# Side-chain changes in a minibinder against a Microbulbifer DUF7674 protein

Target sequence: MDLDTFCRKIKETYPEISAKTDKVYDDYWNRLVQMEFSSYAWFESLANTLNSEMKKKVVADNYQALFKTISKEYELGESGVMNAIDVAFVENLFWQVQCDDAQPYWEVMPDNLKELYVGFHGQEPL

Starting binder sequence: SEKVRRLLLPLRPYLPEIRVEAQELLAEALEAEEEVAAQEEENKEIDKEAEGEAGRKAKRERRKNNETAKMDLAYTRNLSRAIIETIDELLA

The two are predicted to dock like this:
Amino acid sequence: MDLDTFCRKIKETYPEISAKTDKVYDDYWNRLVQMEFSSYAWFESLANTLNSEMKKKVVADNYQALFKTISKEYELGESGVMNAIDVAFVENLFWQVQCDDAQPYWEVMPDNLKELYVGFHGQEPL
Amino acid sequence: SEKVRRLLLPLRPYLPEIRVEAQELLAEALEAEEEVAAQEEENKEIDKEAEGEAGRKAKRERRKNNETAKMDLAYTRNLSRAIIETIDELLA
């Protein structure tokens, strides 16, 4: 599917994390002026939202299904979706997260997303 | 917007100078948006020749750079316009 359709699917399927993500997105991109919506930027905000959840010690199992959905769409999606998952979402995941907080989330991440992370950062977030 | 107005009110003696700078930023952003659009069209031809893992990686980087540039320039354009409009209201 295309990126905008995938973004809408995530918001419909995972409304709680998506509402938190909308707030992060609006606080950054709509803080001074109203911007047209960007699904690419929204997936950056999703990564940052999950990083905040890690720092708050939210149980990683709450997000296992979300990671699996993103992992499956990385394999099936169009190049725009593949690119957003890689460089908007995975690249920004675990930013400024301590290893103890990152470990439970890394454990539930699917292998293809782990490979993307290590491919960019050169190491695990542990 | 109300947040832009609050930022500009303490700077009232400098609003004419700020307006000039915002006009320059707006003009630069509009020109750069045209350049990014032209680069996007040129990338379609470049992408036809890109093959293999190296080609896929290069295509991904070009797409990332274009998306990032479009977001940043749109933000600059919208903010520059809001600043100019707010200054015109304050000086009216």

The target was a DUF7674 family protein from Microbulbifer, and the starting design was a helical minibinder of 92 residues. The site on the target included a loop running from Arg31 to Ser38 and helical residues such as Trp29, Tyr40, Tyr74, Ser79, Asn83, Asp86, Val87 and Glu91.

No binding measurements enter this account, in which every structure and outcome is a prediction. Each variant was made from, and compared with, the best design up to that point, called the baseline. The starting design could not be placed on the target with confidence.

## L79I

The mutation L79I, in helix 3 of the binder, was predicted to be neutral and was not kept. Isoleucine preserves the size and hydrophobicity of leucine while moving the branch nearer the backbone. Neither design had a reliable placement from which to read contacts.

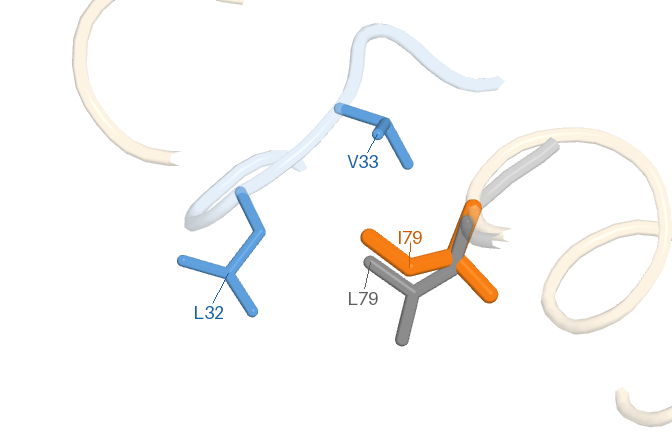
L79I is shown with target Leu32 and Val33, with the old side chain in gray, the new one in orange and target residues in blue. Here and below, any dashes link polar atoms that lie close in one sampled model; the text follows the consensus of the predictions, so the two can differ.

## K64F

K64F scored level with the baseline, which stayed in place. Exchanging a charged lysine on helix 3 for an aromatic ring left the position of the binder unresolved.

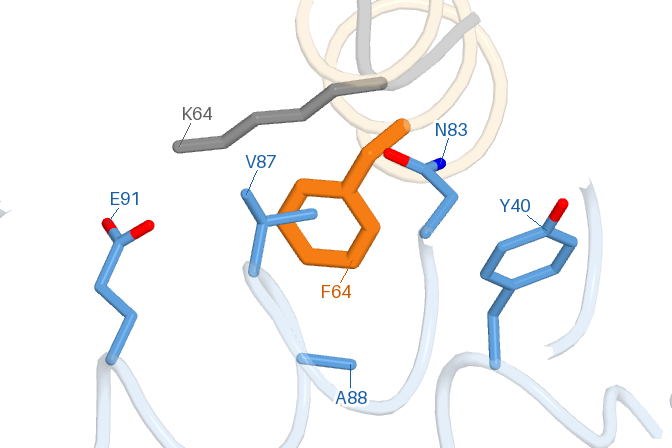
K64F is shown with target Tyr40, Asn83, Val87, Ala88 and Glu91.

## K64L+L79T

The variant K64L+L79T was predicted to bind worse and was discarded. It made helix 3 more hydrophobic at position 64 and more polar at position 79. The complex remained uncertain, and the effects of the two mutations could not be separated.

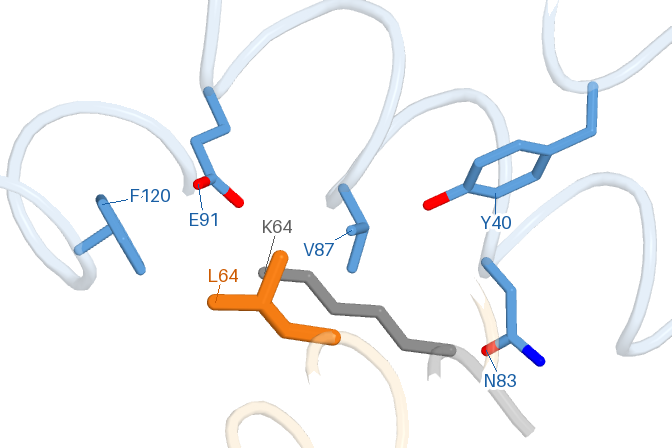
K64L is shown with target Tyr40, Asn83, Val87, Glu91 and Phe120.

## K3D

K3D made no appreciable difference to predicted binding and was not retained. After this charge reversal near the start of helix 1, the binder still lacked a well-defined orientation on the target.

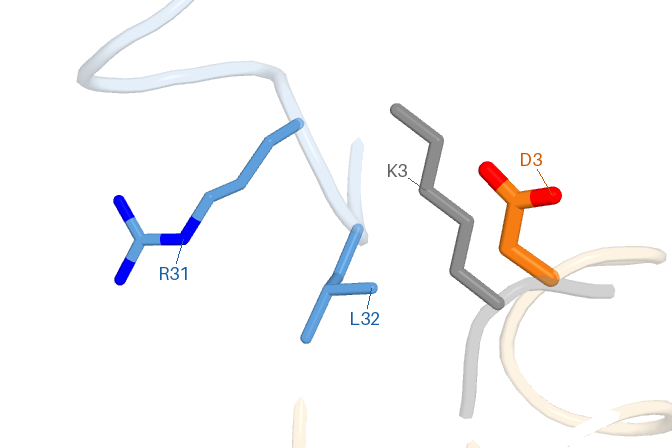
K3D is shown with target Arg31 and Leu32.

## R63K+L79H

Together, R63K+L79H scored below the baseline and were dropped. The first mutation conserved a positive charge on helix 3, while the second put a polar ring in place of leucine. There were no dependable contacts to explain the decline.

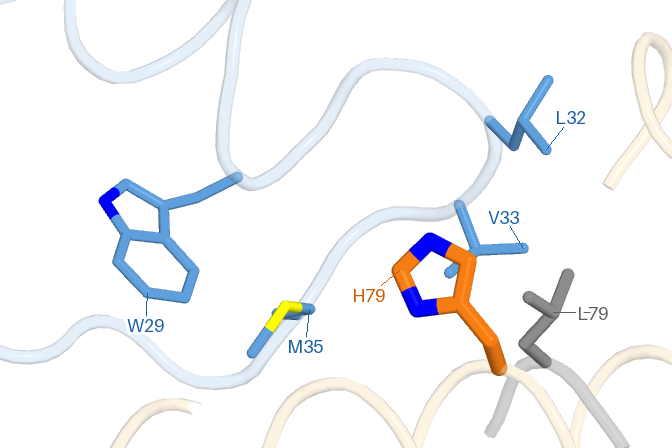
L79H is shown with target Trp29, Leu32, Val33 and Met35.

## A74V

A74V was predicted to be deleterious, so alanine remained. Valine is less suited to helices than alanine and may have been a burden on helix 3, although the uncertain complex offered no evidence for this.

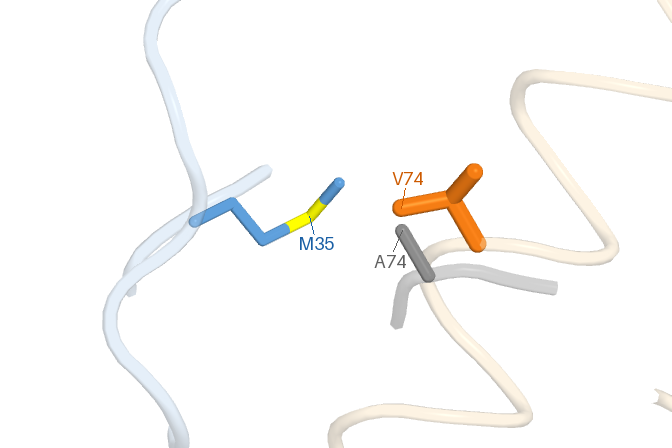
A74V is shown with target Met35.

## L79A

With L79A, the design was predicted to bind worse, and leucine was kept. The placement was again unreliable, but the substitutions at this helix 3 position suggested a preference for hydrophobic bulk. Isoleucine was tolerated, alanine was not, and the polar threonine and histidine had both appeared in deleterious pairs.

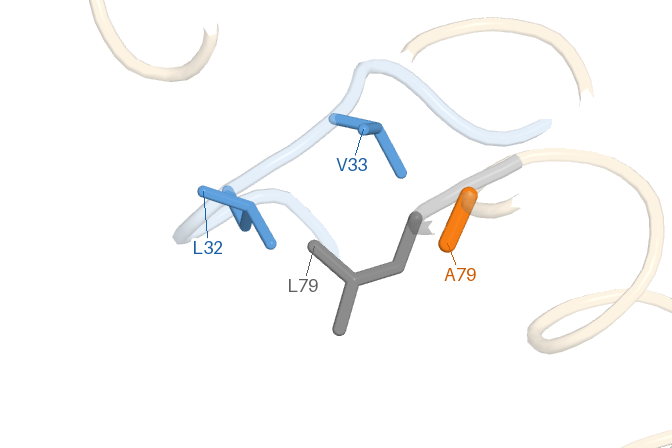
L79A is shown with target Leu32 and Val33.

## R63F

R63F scored far above the starting design and became the baseline. The binder now took up a defined position, with Phe63 on helix 3 nestled against target Tyr40, Asn83 and Val87. A rigid, uncharged ring probably suited the aromatic and aliphatic surfaces of Tyr40 and Val87 better than a flexible arginine, whose charge is costly to bury.

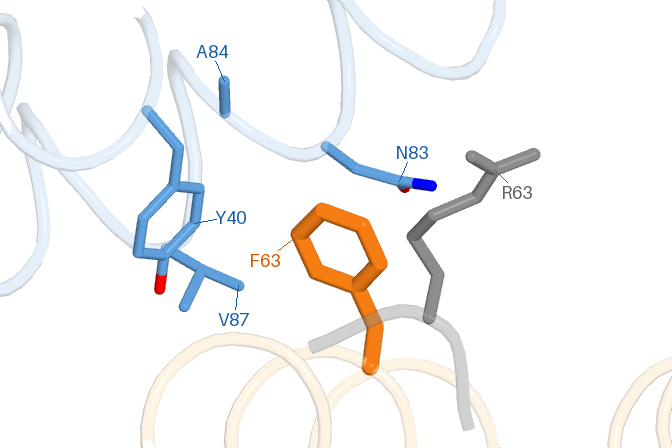
R63F is shown with target Tyr40, Asn83, Ala84 and Val87.

## F63H+E67S

The pair F63H+E67S was predicted to bind far worse and was rejected. In the baseline, binder Phe63 and Glu67, a turn apart on helix 3, both rested against target Tyr40. With a more polar ring and a short serine in their places, the binder could no longer be positioned reliably. Poorer coverage of Tyr40 was a plausible cause, but neither mutation could be blamed alone.

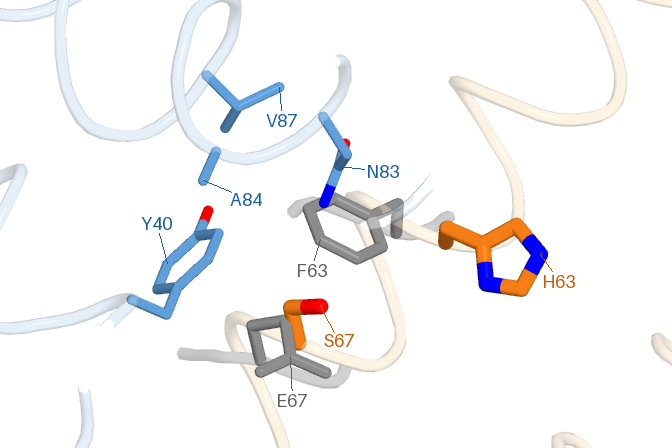
F63H+E67S is shown with target Tyr40, Asn83, Ala84 and Val87.

## F63T

F63T scored below the baseline, and Phe63 was retained. Threonine still met target Asn83 but no longer reached Tyr40 or Val87, which suggested that it was too small to span the patch. Further along the helix, binder Met71 shifted from target Ser38 to Tyr40, and binder Asn78 lost contact with target Val33.

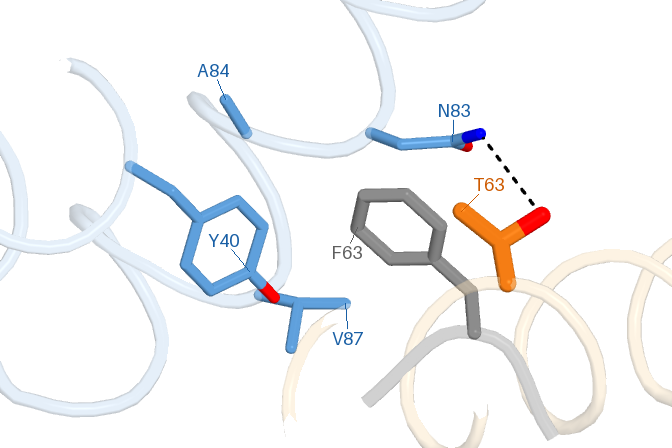
F63T is shown with target Tyr40, Asn83, Ala84 and Val87.

## D72E

The predicted effect of D72E was neutral, leaving the baseline unchanged. Asp72 on helix 3 only grazed target Trp29, and the longer glutamate formed no persistent contact. The position appeared to be peripheral, with little to choose between the two acids.

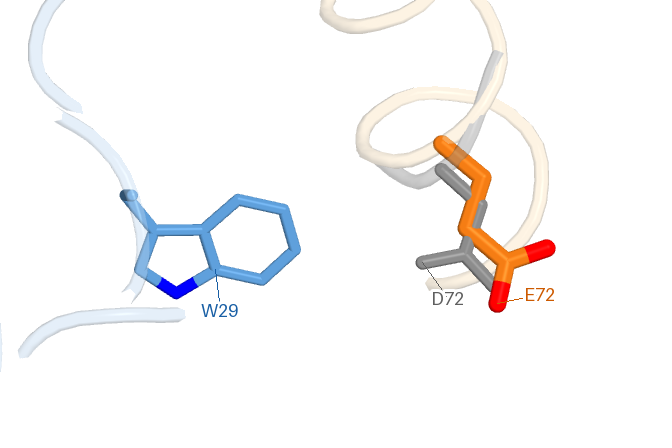
D72E is shown with target Trp29.

## N78D

N78D was predicted to be deleterious and was not adopted. Asn78 on helix 3 had lain against target Val33 and Met35 and hydrogen-bonded to the backbone of Gln34. Aspartate kept the Met35 contact, lost Val33 and bonded instead to the backbone of Glu36. Unlike an amide, a carboxylate cannot donate a hydrogen bond, which may explain the altered fit to the loop.

Binder Tyr75 also lost target Val33, and binder Met71 moved from target Ser38 to Tyr40. A new salt bridge from binder Arg77 to target Glu36 and a contact from binder Ala82 to target Val33 evidently did not compensate.

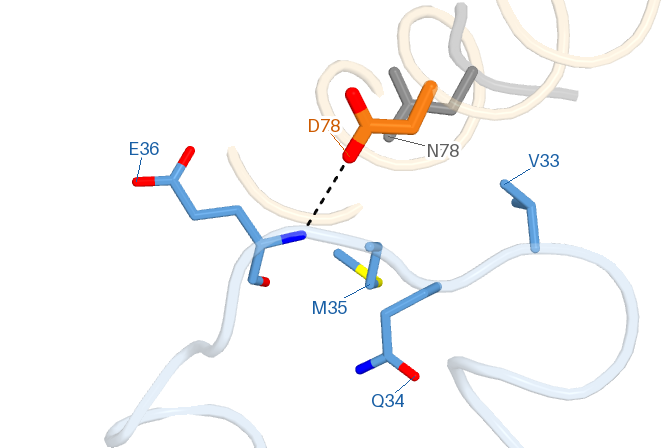
N78D is shown with target Val33, Gln34, Met35 and Glu36.

## K3Q+K59Y

The variant K3Q+K59Y was predicted to bind better, and both mutations were carried forward. On helix 1, Lys3 had hydrogen-bonded to the backbone of target Arg31, whereas Gln3 only brushed Arg31 and Leu32. On helix 3, Lys59 had lacked a consistent partner, whereas Tyr59 lay against target Asn83. The added ring contact may have outweighed the lost hydrogen bond, but neither mutation was tested alone.

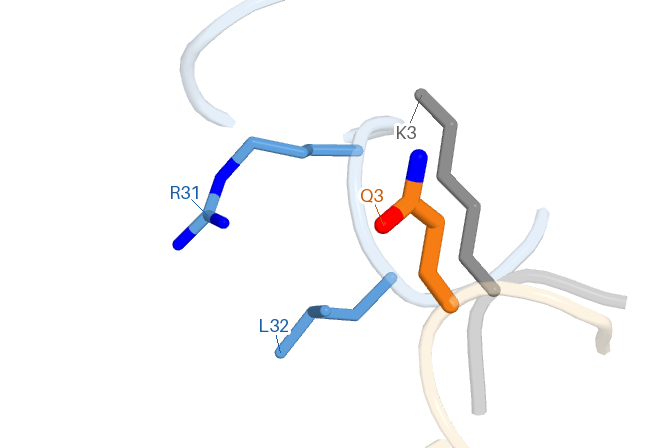
K3Q is shown with target Arg31 and Leu32.

## D47E

D47E was predicted to be beneficial and entered the baseline. Asp47 on helix 2 had made no lasting contact, while Glu47 hydrogen-bonded to target Ser79 and Asn83. The extra methylene probably brought the carboxylate within reach of these polar residues.

The interface also adjusted elsewhere, which may have contributed. Binder Lys57 gained a hydrogen bond to the backbone of target Gly119, and binder Arg60 left target Val87 to lie against and hydrogen-bond with Tyr74.

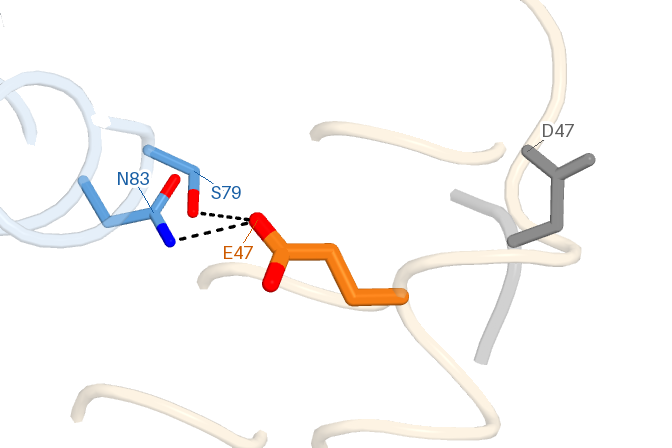
D47E is shown with target Ser79 and Asn83, with the previous binder superimposed on the new pose.

## Y59R

Y59R scored far below the baseline and was discarded. By this stage Tyr59 made only a glancing contact with target Asn83, and arginine found no regular partner, so the local contacts did not explain the size of the decline.

The wider changes suggested an indirect effect. Binder Glu47 lost its hydrogen bonds to target Ser79 and Asn83, and binder Lys57 lost its bond to target Gly119. Binder Arg60 moved against target Val87 and Phe120 and formed a salt bridge with Glu91. Tyrosine may therefore have supported the polar network in a way that a flexible cation did not.

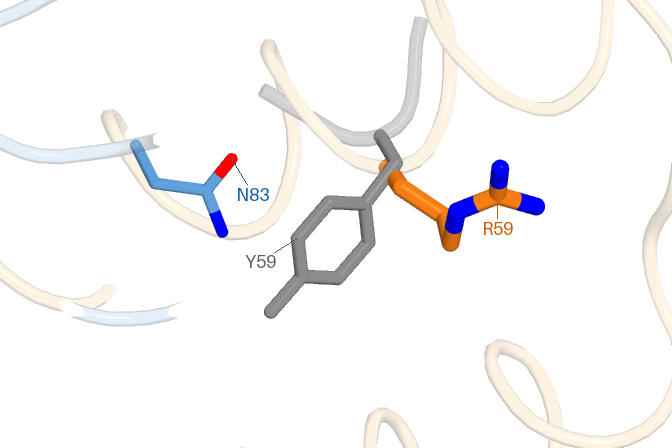
Y59R is shown with target Asn83.

## K64Y+A74I

The combination K64Y+A74I was predicted to be strongly deleterious, and neither helix 3 mutation was kept. Binder Lys64 had lain along target Val87 and Glu91, forming a salt bridge with the latter. Tyr64 retained Val87, touched target Tyr40 and hydrogen-bonded to target Glu44, but gave up the bridge. Binder Ile74 pressed against target Met35, which alanine had scarcely reached.

Elsewhere, binder Lys57, Arg60 and Asn78 lost, respectively, the hydrogen bond to target Gly119 and the packing against Tyr74 and Met35. The missing charge pair could have mattered, as could a β-branched residue at position 74, consistent with A74V. Their contributions were not isolated.

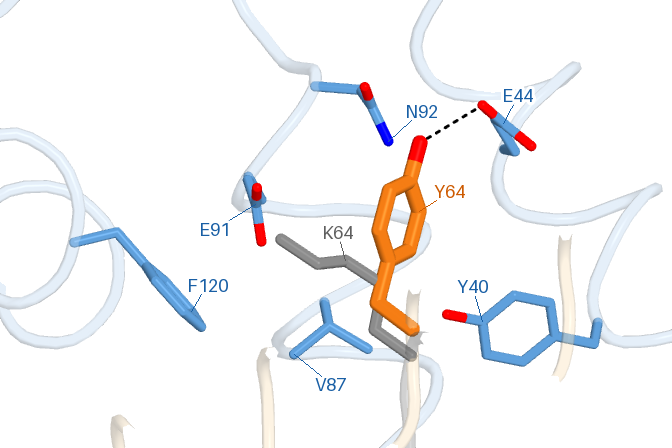
K64Y is shown with target Tyr40, Glu44, Val87, Glu91, Asn92 and Phe120.

## M71I

M71I was predicted to bind about as well as the baseline, which was retained. Met71 on helix 3 contacted target Trp29, Met35 and Ser38, and isoleucine exchanged Met35 for Ala41 while keeping the others. This surface seemed to accept either hydrophobic shape.

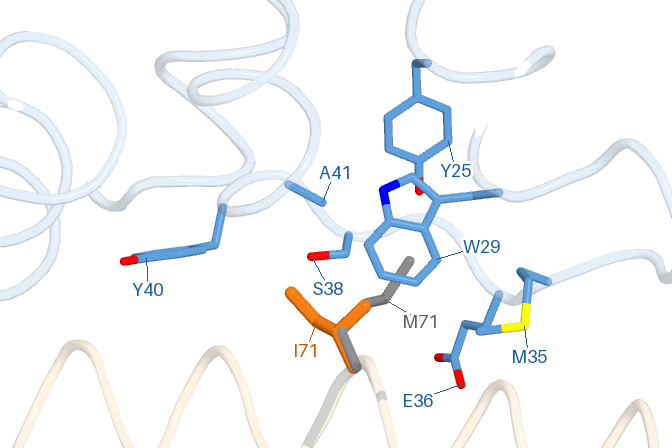
M71I is shown with target Tyr25, Trp29, Met35, Glu36, Ser38, Tyr40 and Ala41.

## The resulting design

The best design carried K3Q+D47E+K59Y+R63F. It was predicted to bind far better than the starting design, and its interface was modelled with confidence.

Final binder sequence: SEQVRRLLLPLRPYLPEIRVEAQELLAEALEAEEEVAAQEEENKEIEKEAEGEAGRKAYRERFKNNETAKMDLAYTRNLSRAIIETIDELLA

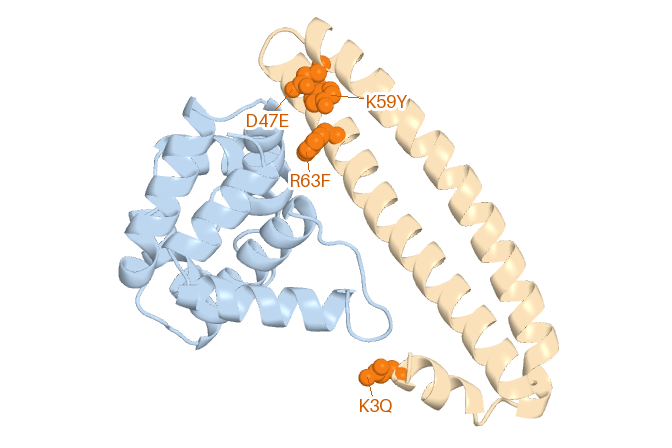
The whole final complex is shown with the target in pale blue, the binder in pale orange and the side chains that differ from the start as orange spheres.

## What the predictions favored

The clearest preference was for a large, nonpolar ring at binder position 63, where phenylalanine covered target Tyr40, Asn83 and Val87. Beside it, binder Glu67 lay against target Tyr40, and binder Lys64 paired with target Glu91, although neither was varied alone once the interface was defined.

On the polar part of the site, the predictions favored glutamate over aspartate at binder position 47, reaching target Ser79 and Asn83, and tyrosine over arginine at position 59. In the final model, binder Arg60 engaged target Tyr74, Asn83 and Asp86, while binder Lys57 bonded to the backbone of target Gly119.

Toward the target loop, they favored a neutral amide at binder position 78 and accepted bulky hydrophobic residues at positions 71 and 79, with Leu79 resting on target Leu32 and Val33. Binder Tyr75 covered target Trp29, Val33 and Met35, and binder Ser1 and Leu7 met target Leu32, but these positions were never varied.

The predictions argued against arginine or threonine at binder position 63, arginine at 59, valine at 74, aspartate at 78 and alanine at 79. New contacts alone were a poor guide, since variants that gained a salt bridge while losing established hydrogen bonds were predicted to bind worse.